The target is a DUF4242 domain-containing protein from Arenimonas sp. SCN 70-307, or possibly one domain of it: MPQYLIEREIPGAGSMSGEQLRDASRHSNDVLAQLGPEIQWVHSYVAGDKIYCVYNAPSEDLIRSHAEKSGFPANRITPVSAVINPATAK

The starting binder is a nanobody: EVQLVESGGGLVQAGGSLRLSCAASGRIDSDYDIGWFRQAPGKERTFVARISLKDGSAYYADSVKGRFTISRDNAKNTVYLQMNSLKPEDTAIYYCAASRIPIREKFYKYWGQGTQVTVSS

The site combines a helical stretch of the target, including Glu19, Gln20, Asp23, Ala24 and His27, with the mostly loop regions from Ile10 to Ser17 and from Ser70 to Pro73. The nanobody's CDR1 meets target Ser17, Glu19 and Gln20, its CDR2 lies along Pro11 to Ser17, and its CDR3 spans the helix and both loop regions. Residues are numbered sequentially along each chain, not by an antibody scheme. All structures and outcomes here are model predictions, untested by experiment.

The first variant changes tyrosine 59 to tryptophan in CDR2 and lysine 106 to glutamine in CDR3, and is predicted to improve binding. Tyr59 rests on target Gly12 and hydrogen-bonds to Ser15. Trp59 gives up that bond but covers Pro11, Gly12 and Ser15, while position 106 stays against target Gly71. The broader ring may suit this loop, though neither mutation is tested alone. Both are carried forward.

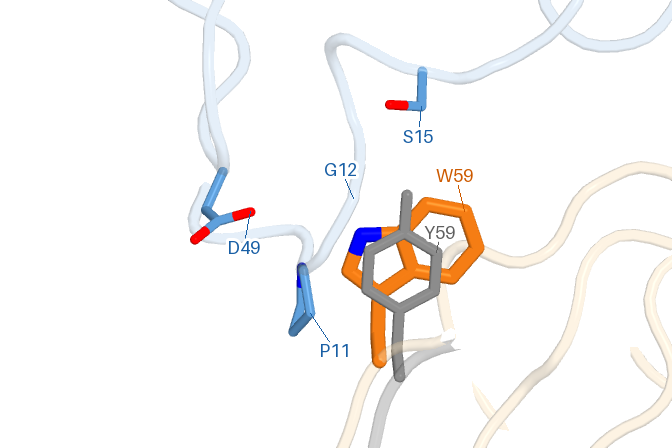
Tyrosine 59 to tryptophan near target Pro11, Gly12 and Ser15, with the old side chain gray, the new one orange and target residues blue. The close-ups each come from a single predicted structure, whose polar contacts are dashed; the description keeps to bonds found in a majority of the models.

Changing isoleucine 101 to threonine and arginine 104 to threonine, both in CDR3, gives a far lower predicted affinity than the best design so far. Ile101 lies against target Asp23 and Ala24, while Arg104 leans on target Pro73 and hydrogen-bonds to the Gly71 backbone. The variant cannot be placed reliably. Threonine may be too short or polar at either position, and both mutations are dropped.

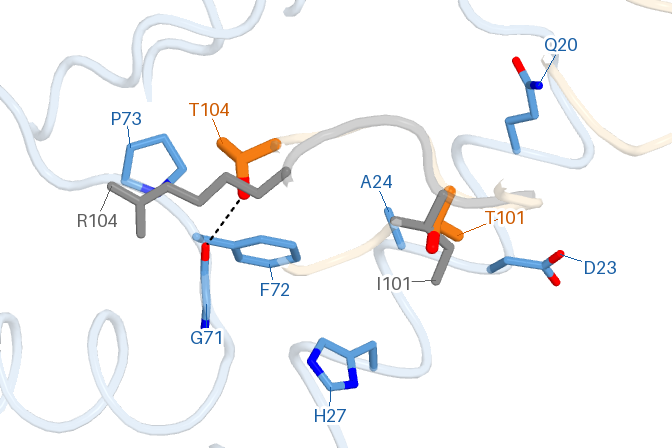
Isoleucine 101 and arginine 104 to threonine, with target Asp23, Ala24, Gly71 and Pro73.

Aspartate 31 to asparagine, in CDR1, is predicted to be neutral. The hydrogen bond to target Ser17 disappears, while the contact with Glu19 and a backbone hydrogen bond with Gln20 remain. Removing a negative charge beside Glu19 may offset the lost bond. The binder keeps Asp31.

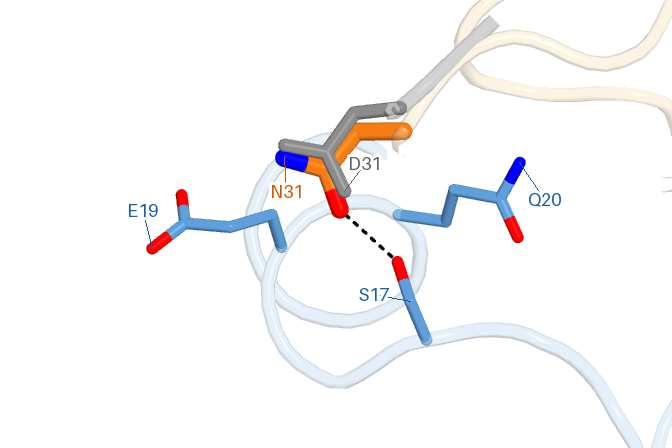
Aspartate 31 to asparagine, beside target Ser17, Glu19 and Gln20.

With arginine 104 to isoleucine, the nanobody is expected to be a much weaker binder. No dependable bound arrangement emerges. A short, branched hydrocarbon cannot reproduce arginine's side-chain hydrogen bonding, so losing the link to the target Gly71 backbone is a plausible cause. Arg104 stays.

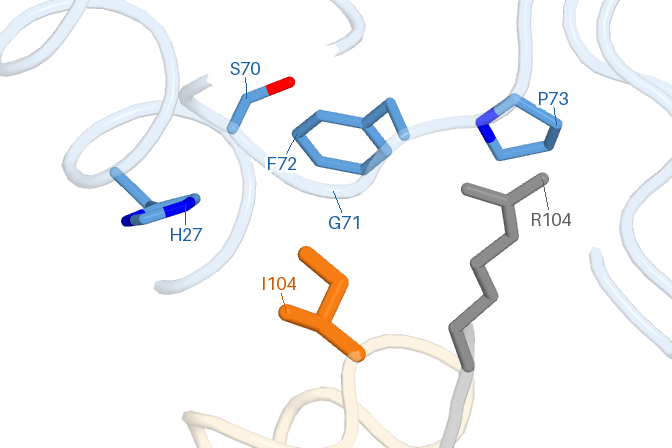
Arginine 104 to isoleucine, near target Gly71, Phe72 and Pro73.

Arginine 100 to glutamate, in CDR3, is strongly disfavored by the calculation. Arg100 forms salt bridges with target Glu19 and Asp23, whereas the variant has no well-defined position on the target. A carboxylate facing this acidic patch would probably be repelled. The mutation is discarded.

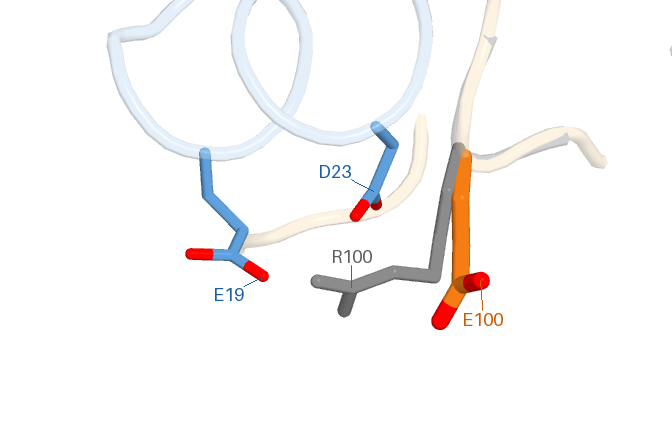
Arginine 100 to glutamate, with target Glu19 and Asp23.

Aspartate 31 to lysine is predicted to impair binding. Lys31 retains the backbone hydrogen bond with target Gln20 but loses the contacts with Ser17 and Glu19. A positive charge near Glu19 looks attractive, yet no salt bridge forms, which suggests that a short side chain fits better. Lysine is not kept.

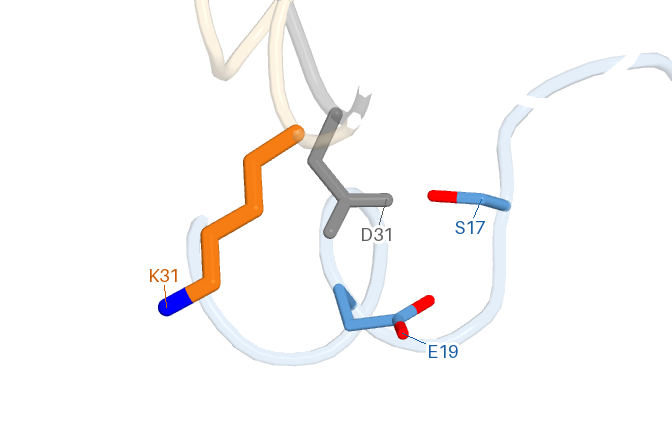
Aspartate 31 to lysine, with target Ser17 and Glu19.

The next variant combines serine 30 to aspartate and aspartate 31 to asparagine in CDR1 with serine 57 to asparagine in CDR2. Predicted affinity is higher. Position 30 makes no persistent contact before or after, and Asn57 only begins to graze target Ser15. Asn31 preserves the contacts with target Glu19 and Gln20 and, this time, the Ser17 hydrogen bond. Keeping that bond without a charge beside Glu19 may help, but Asn31 alone is neutral, so no single mutation earns the credit. All three enter the best design so far.

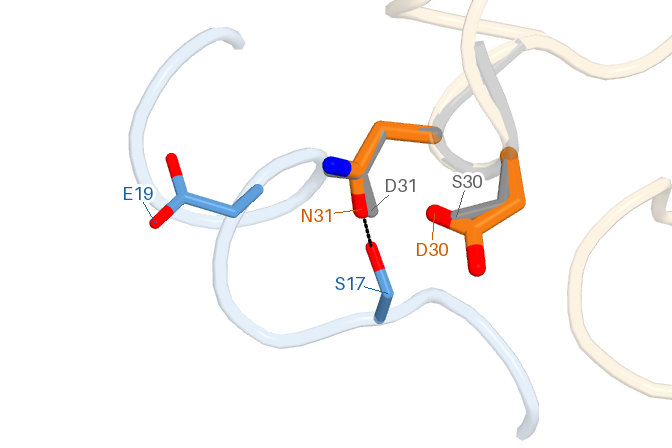
Aspartate 31 to asparagine and serine 30 to aspartate, with target Ser17 and Glu19.

Serine 99 to threonine, at the start of CDR3, is predicted to be highly beneficial. Either residue only brushes target Gln20, so direct contact does not explain the gain. Elsewhere, binder Pro102 now meets target Met16, and binder Gln106 hydrogen-bonds to the target Ser70 backbone. The branched threonine may shape the loop so that these residues sit better. Thr99 is carried forward.

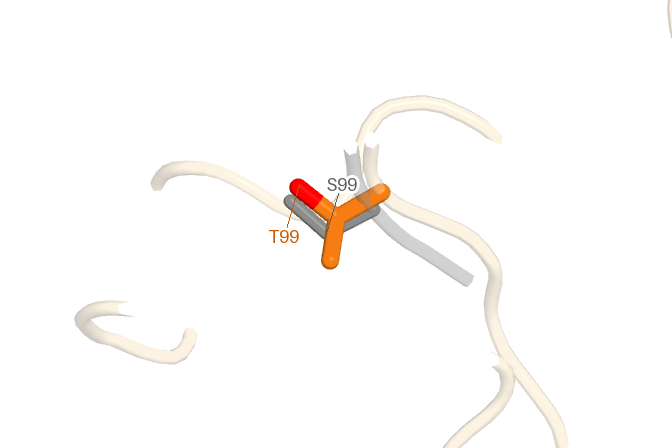
Serine 99 to threonine, with no target residue near enough to be drawn.

Predicted affinity is far lower after changing isoleucine 103 to leucine in CDR3. Ile103 nestles against target Ile10 and Phe72, and Leu103 touches both of these and Met16 as well. The contacts do not account for the loss. Branching close to the backbone may matter for the fit or the loop's shape, and Ile103 is retained.

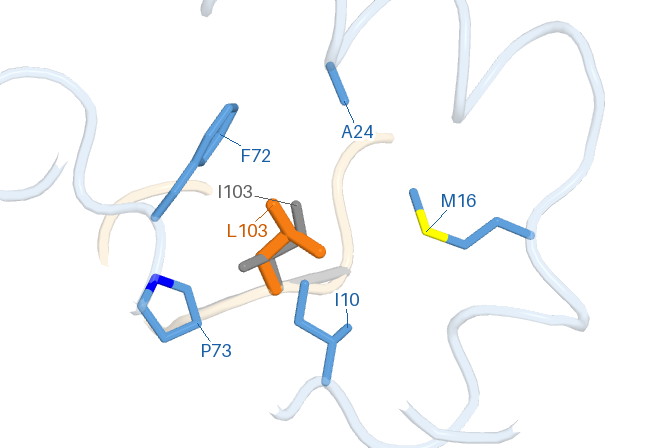
Isoleucine 103 to leucine, among target Ile10, Met16 and Phe72.

Arginine 104 to tyrosine is predicted to be deleterious. The ring still lies on target Pro73, but the hydrogen bond to the Gly71 backbone goes, as does the one between binder Gln106 and target Ser70. Packing alone seems a poor substitute for bonding to this loop, so the arginine remains.

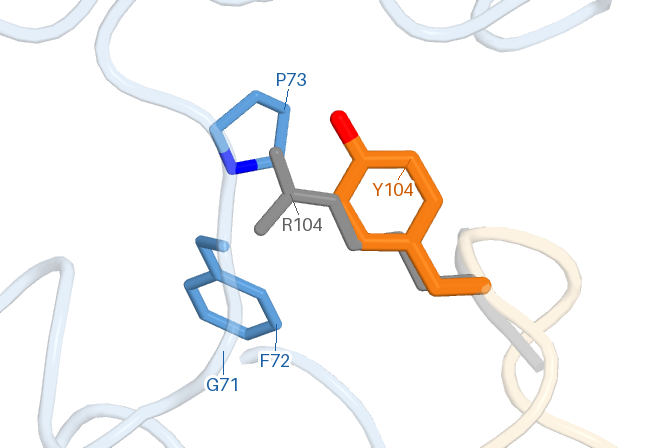
Arginine 104 to tyrosine, beside target Gly71, Phe72 and Pro73.

Changing phenylalanine 107 to histidine in CDR3 is expected to give a stronger binder. Phe107 contacts target His27, Gly71 and Phe72. His107 lets go of His27, keeps the others and hydrogen-bonds to the target Ser70 backbone, while binder Gln106 loses its bond there. A ring that can both pack and hydrogen-bond appears to suit this spot. This becomes the best design so far.

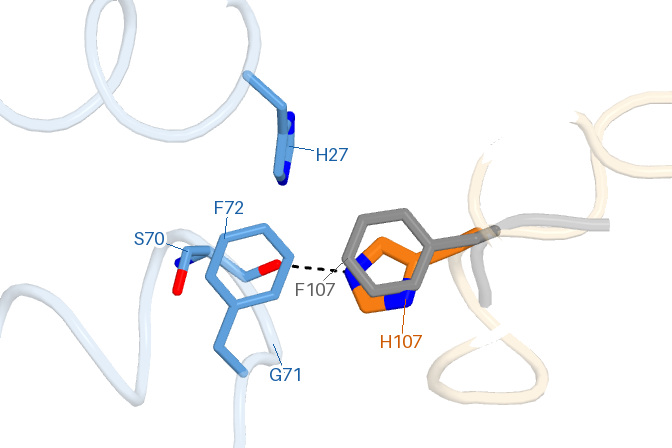
Phenylalanine 107 to histidine, with target His27, Ser70, Gly71 and Phe72.

The calculation disfavors aspartate 33 to threonine in CDR1. Both residues hydrogen-bond to target Gln20, so the contacts leave the difference unexplained. A carboxylate may be a better partner for glutamine than a hydroxyl is. Asp33 stays.

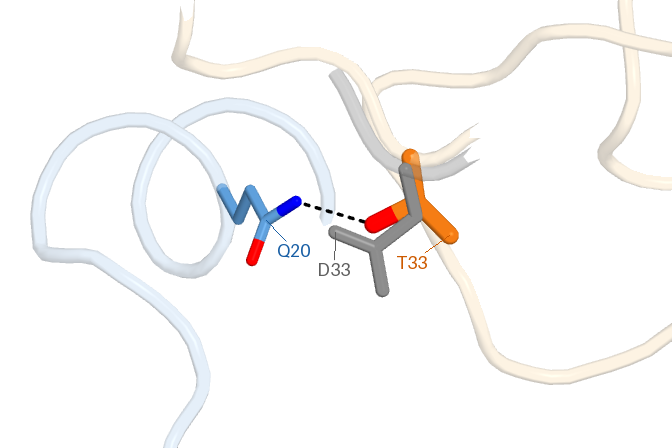
Aspartate 33 to threonine, next to target Gln20.

Together, isoleucine 101 to tyrosine, isoleucine 103 to leucine and histidine 107 to tyrosine are predicted to impair binding severely. In the best design so far, Ile101 rests on target Asp23, Ala24 and His27, Ile103 on Ile10 and Phe72, and His107 along Ser70 to Phe72. The variant yields no trustworthy complex and is dropped. Leu103 is costly alone, so any crowding by the tyrosines remains a guess.

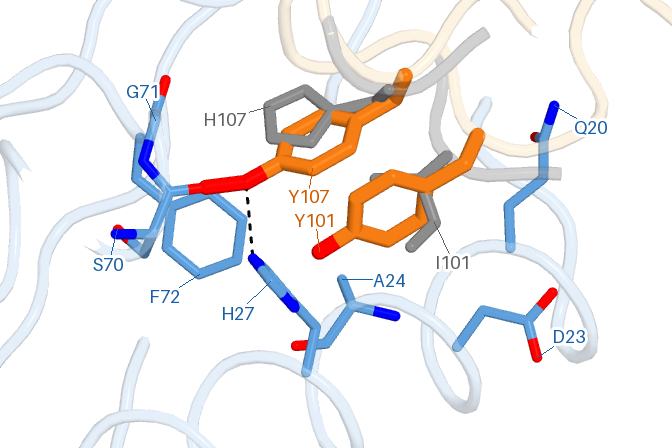
Isoleucine 101 and histidine 107 to tyrosine, with target Asp23, Ala24, His27, Ser70 and Phe72.

A related variant carries isoleucine 101 to tyrosine, isoleucine 103 to leucine and arginine 104 to glutamine, and is expected to be a far weaker binder. Its placement is also uncertain. Besides the changes facing the target's helix and hydrophobic patch, glutamine may fall short of the target Gly71 backbone that arginine reaches. The effects cannot be separated, and none of these mutations is kept.

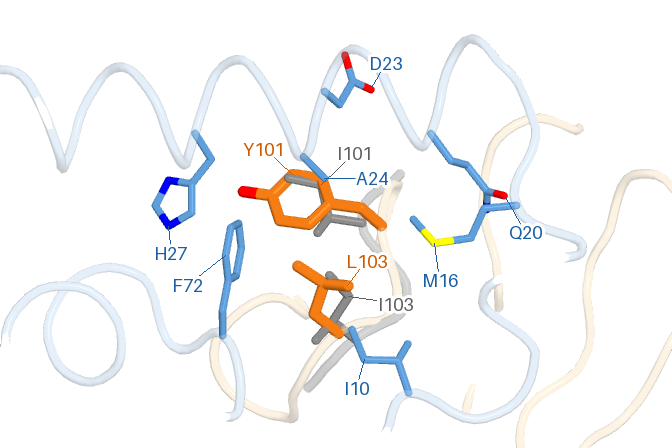
Isoleucine 101 to tyrosine and isoleucine 103 to leucine, with target Ile10, Met16, Ala24, His27 and Phe72.

For arginine 100 to leucine, predicted affinity is lower. Leu100 still touches target Asp23 but cannot form the salt bridges to Glu19 and Asp23. The penalty is milder than that of glutamate earlier, consistent with removing an attraction without adding a repulsion. Arg100 is retained.

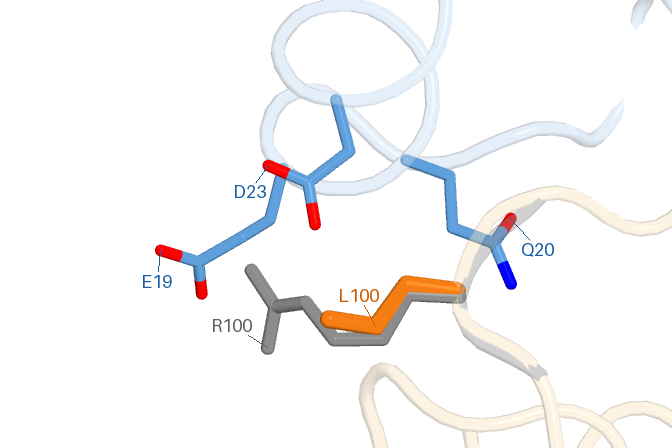
Arginine 100 to leucine, near target Glu19, Gln20 and Asp23.

Pairing aspartate 33 to glutamate with isoleucine 101 to phenylalanine is predicted to be strongly deleterious. The original residues both engage the target helix, Asp33 at Gln20 and Ile101 at Asp23, Ala24 and His27. Larger replacements may crowd it, but the model finds no convincing binding mode in which to check this. The pair is set aside.

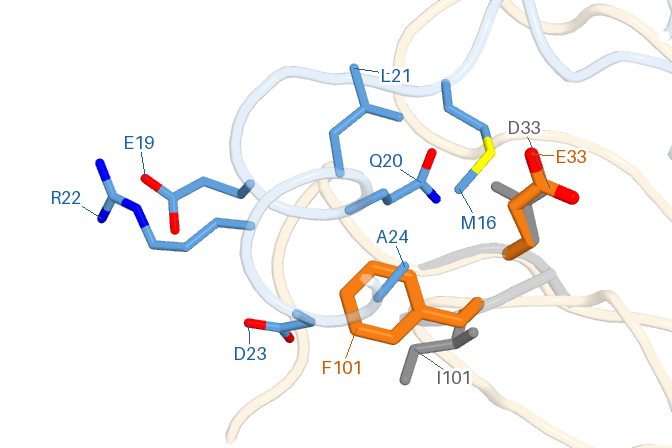
Isoleucine 101 to phenylalanine and aspartate 33 to glutamate, laid onto the earlier design's pose, with target Gln20, Asp23 and Ala24.

Glutamine 106 to asparagine is expected to make a weaker binder. Gln106 lightly touches target Ser70 and Gly71, while the shorter Asn106 only skims Gly71, and binder Ile103 picks up target Met16. Reach may matter, although such faint contacts explain little. Gln106 stays.

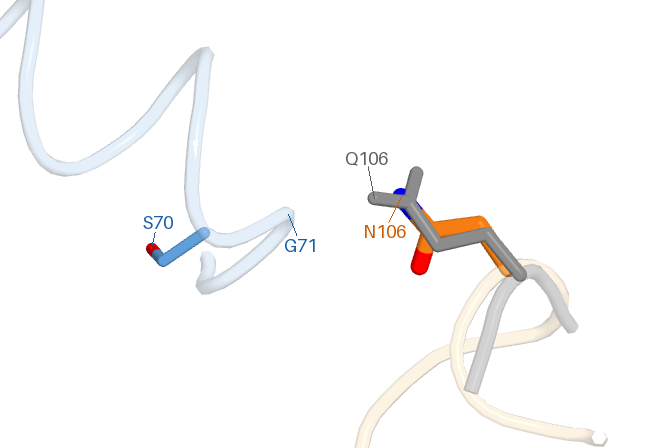
Glutamine 106 to asparagine, beside target Ser70 and Gly71.

Proline 102 to lysine, in CDR3, is predicted to impair binding greatly. Pro102 fits against target Met16 and Gln20, and with lysine the complex is no longer modelled with confidence. A long, charged side chain probably sacrifices both that compact fit and proline's restraint on the loop. The proline is kept.

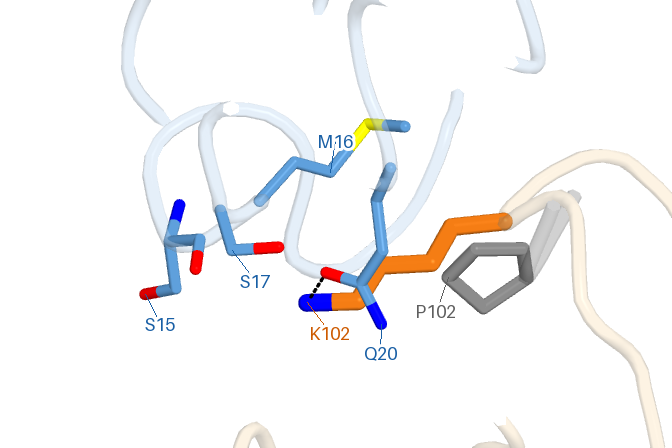
Proline 102 to lysine, with target Ser15, Met16, Ser17 and Gln20.

Combining asparagine 31 to aspartate, isoleucine 101 to proline and isoleucine 103 to leucine is heavily disfavored by the calculation. No reliable arrangement is found. Asp31 returns a negative charge near target Glu19, Pro101 may distort the loop where isoleucine meets the target helix, and Leu103 repeats a mutation disfavored alone. Their shares are unknown, and the variant is dropped.

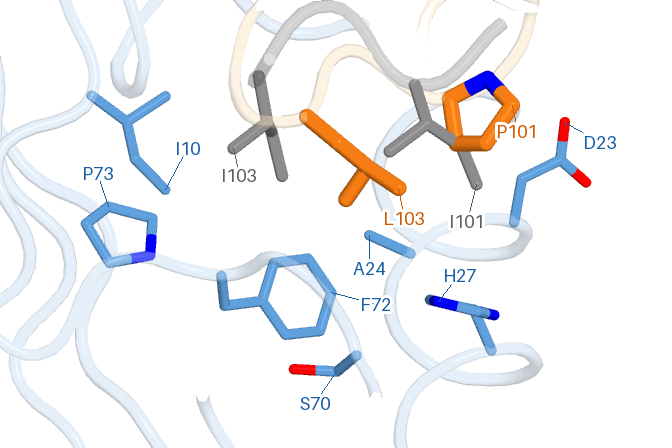
Isoleucine 103 to leucine and isoleucine 101 to proline, with target Ile10, Asp23, Ala24, His27 and Phe72.

The best design overall carries Asp30, Asn31, Asn57, Trp59, Thr99, Gln106 and His107. Its predicted affinity is far higher than that of the starting nanobody, and its interface is modelled with confidence.

Its sequence is: EVQLVESGGGLVQAGGSLRLSCAASGRIDDNYDIGWFRQAPGKERTFVARISLKDGNAWYADSVKGRFTISRDNAKNTVYLQMNSLKPEDTAIYYCAATRIPIREQHYKYWGQGTQVTVSS

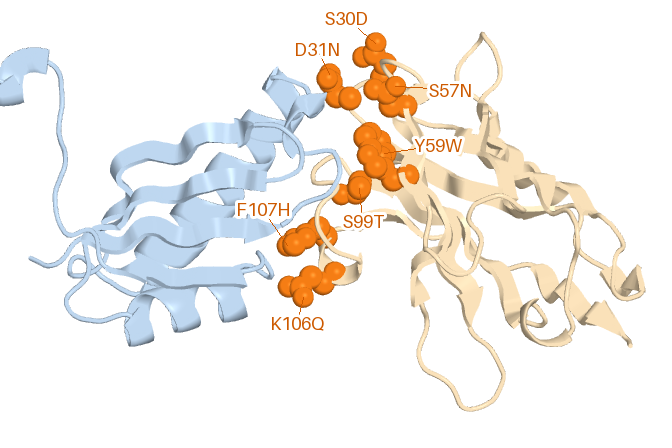
The whole final complex, with the target pale blue, the binder pale orange and side chains that differ from the start as orange spheres.

For this target, the predictions favor an interface carried largely by the binder's CDR3. They favor a positive charge at 100 facing target Glu19 and Asp23, proline at 102 against Met16 and Gln20, and isoleucine at 103 on Ile10 and Phe72. Along target Ser70 to Pro73, they prefer side chains that both pack and hydrogen-bond to the backbone, as binder Arg104 and His107 do, with glutamine rather than asparagine at 106. Threonine at 99 appears to support the loop indirectly. Isoleucine is the safest choice at 101, although it is only ever replaced alongside other mutations.

Around this core, the predictions favor aspartate at 33 for target Gln20 and a short polar residue at 31 for target Ser17. Binder Arg50, Lys54 and Trp59 line the target from Pro11 to Ser17, but the first two are never varied, and Trp59, like Asp30 and Asn57, is favored only as part of a combination. The calculations advise against removing or reversing the charge at 100, putting isoleucine or tyrosine at 104, or placing lysine at 31 or 102. Even a conservative swap deserves caution, since leucine at 103 keeps its contacts and is still predicted to bind far more weakly.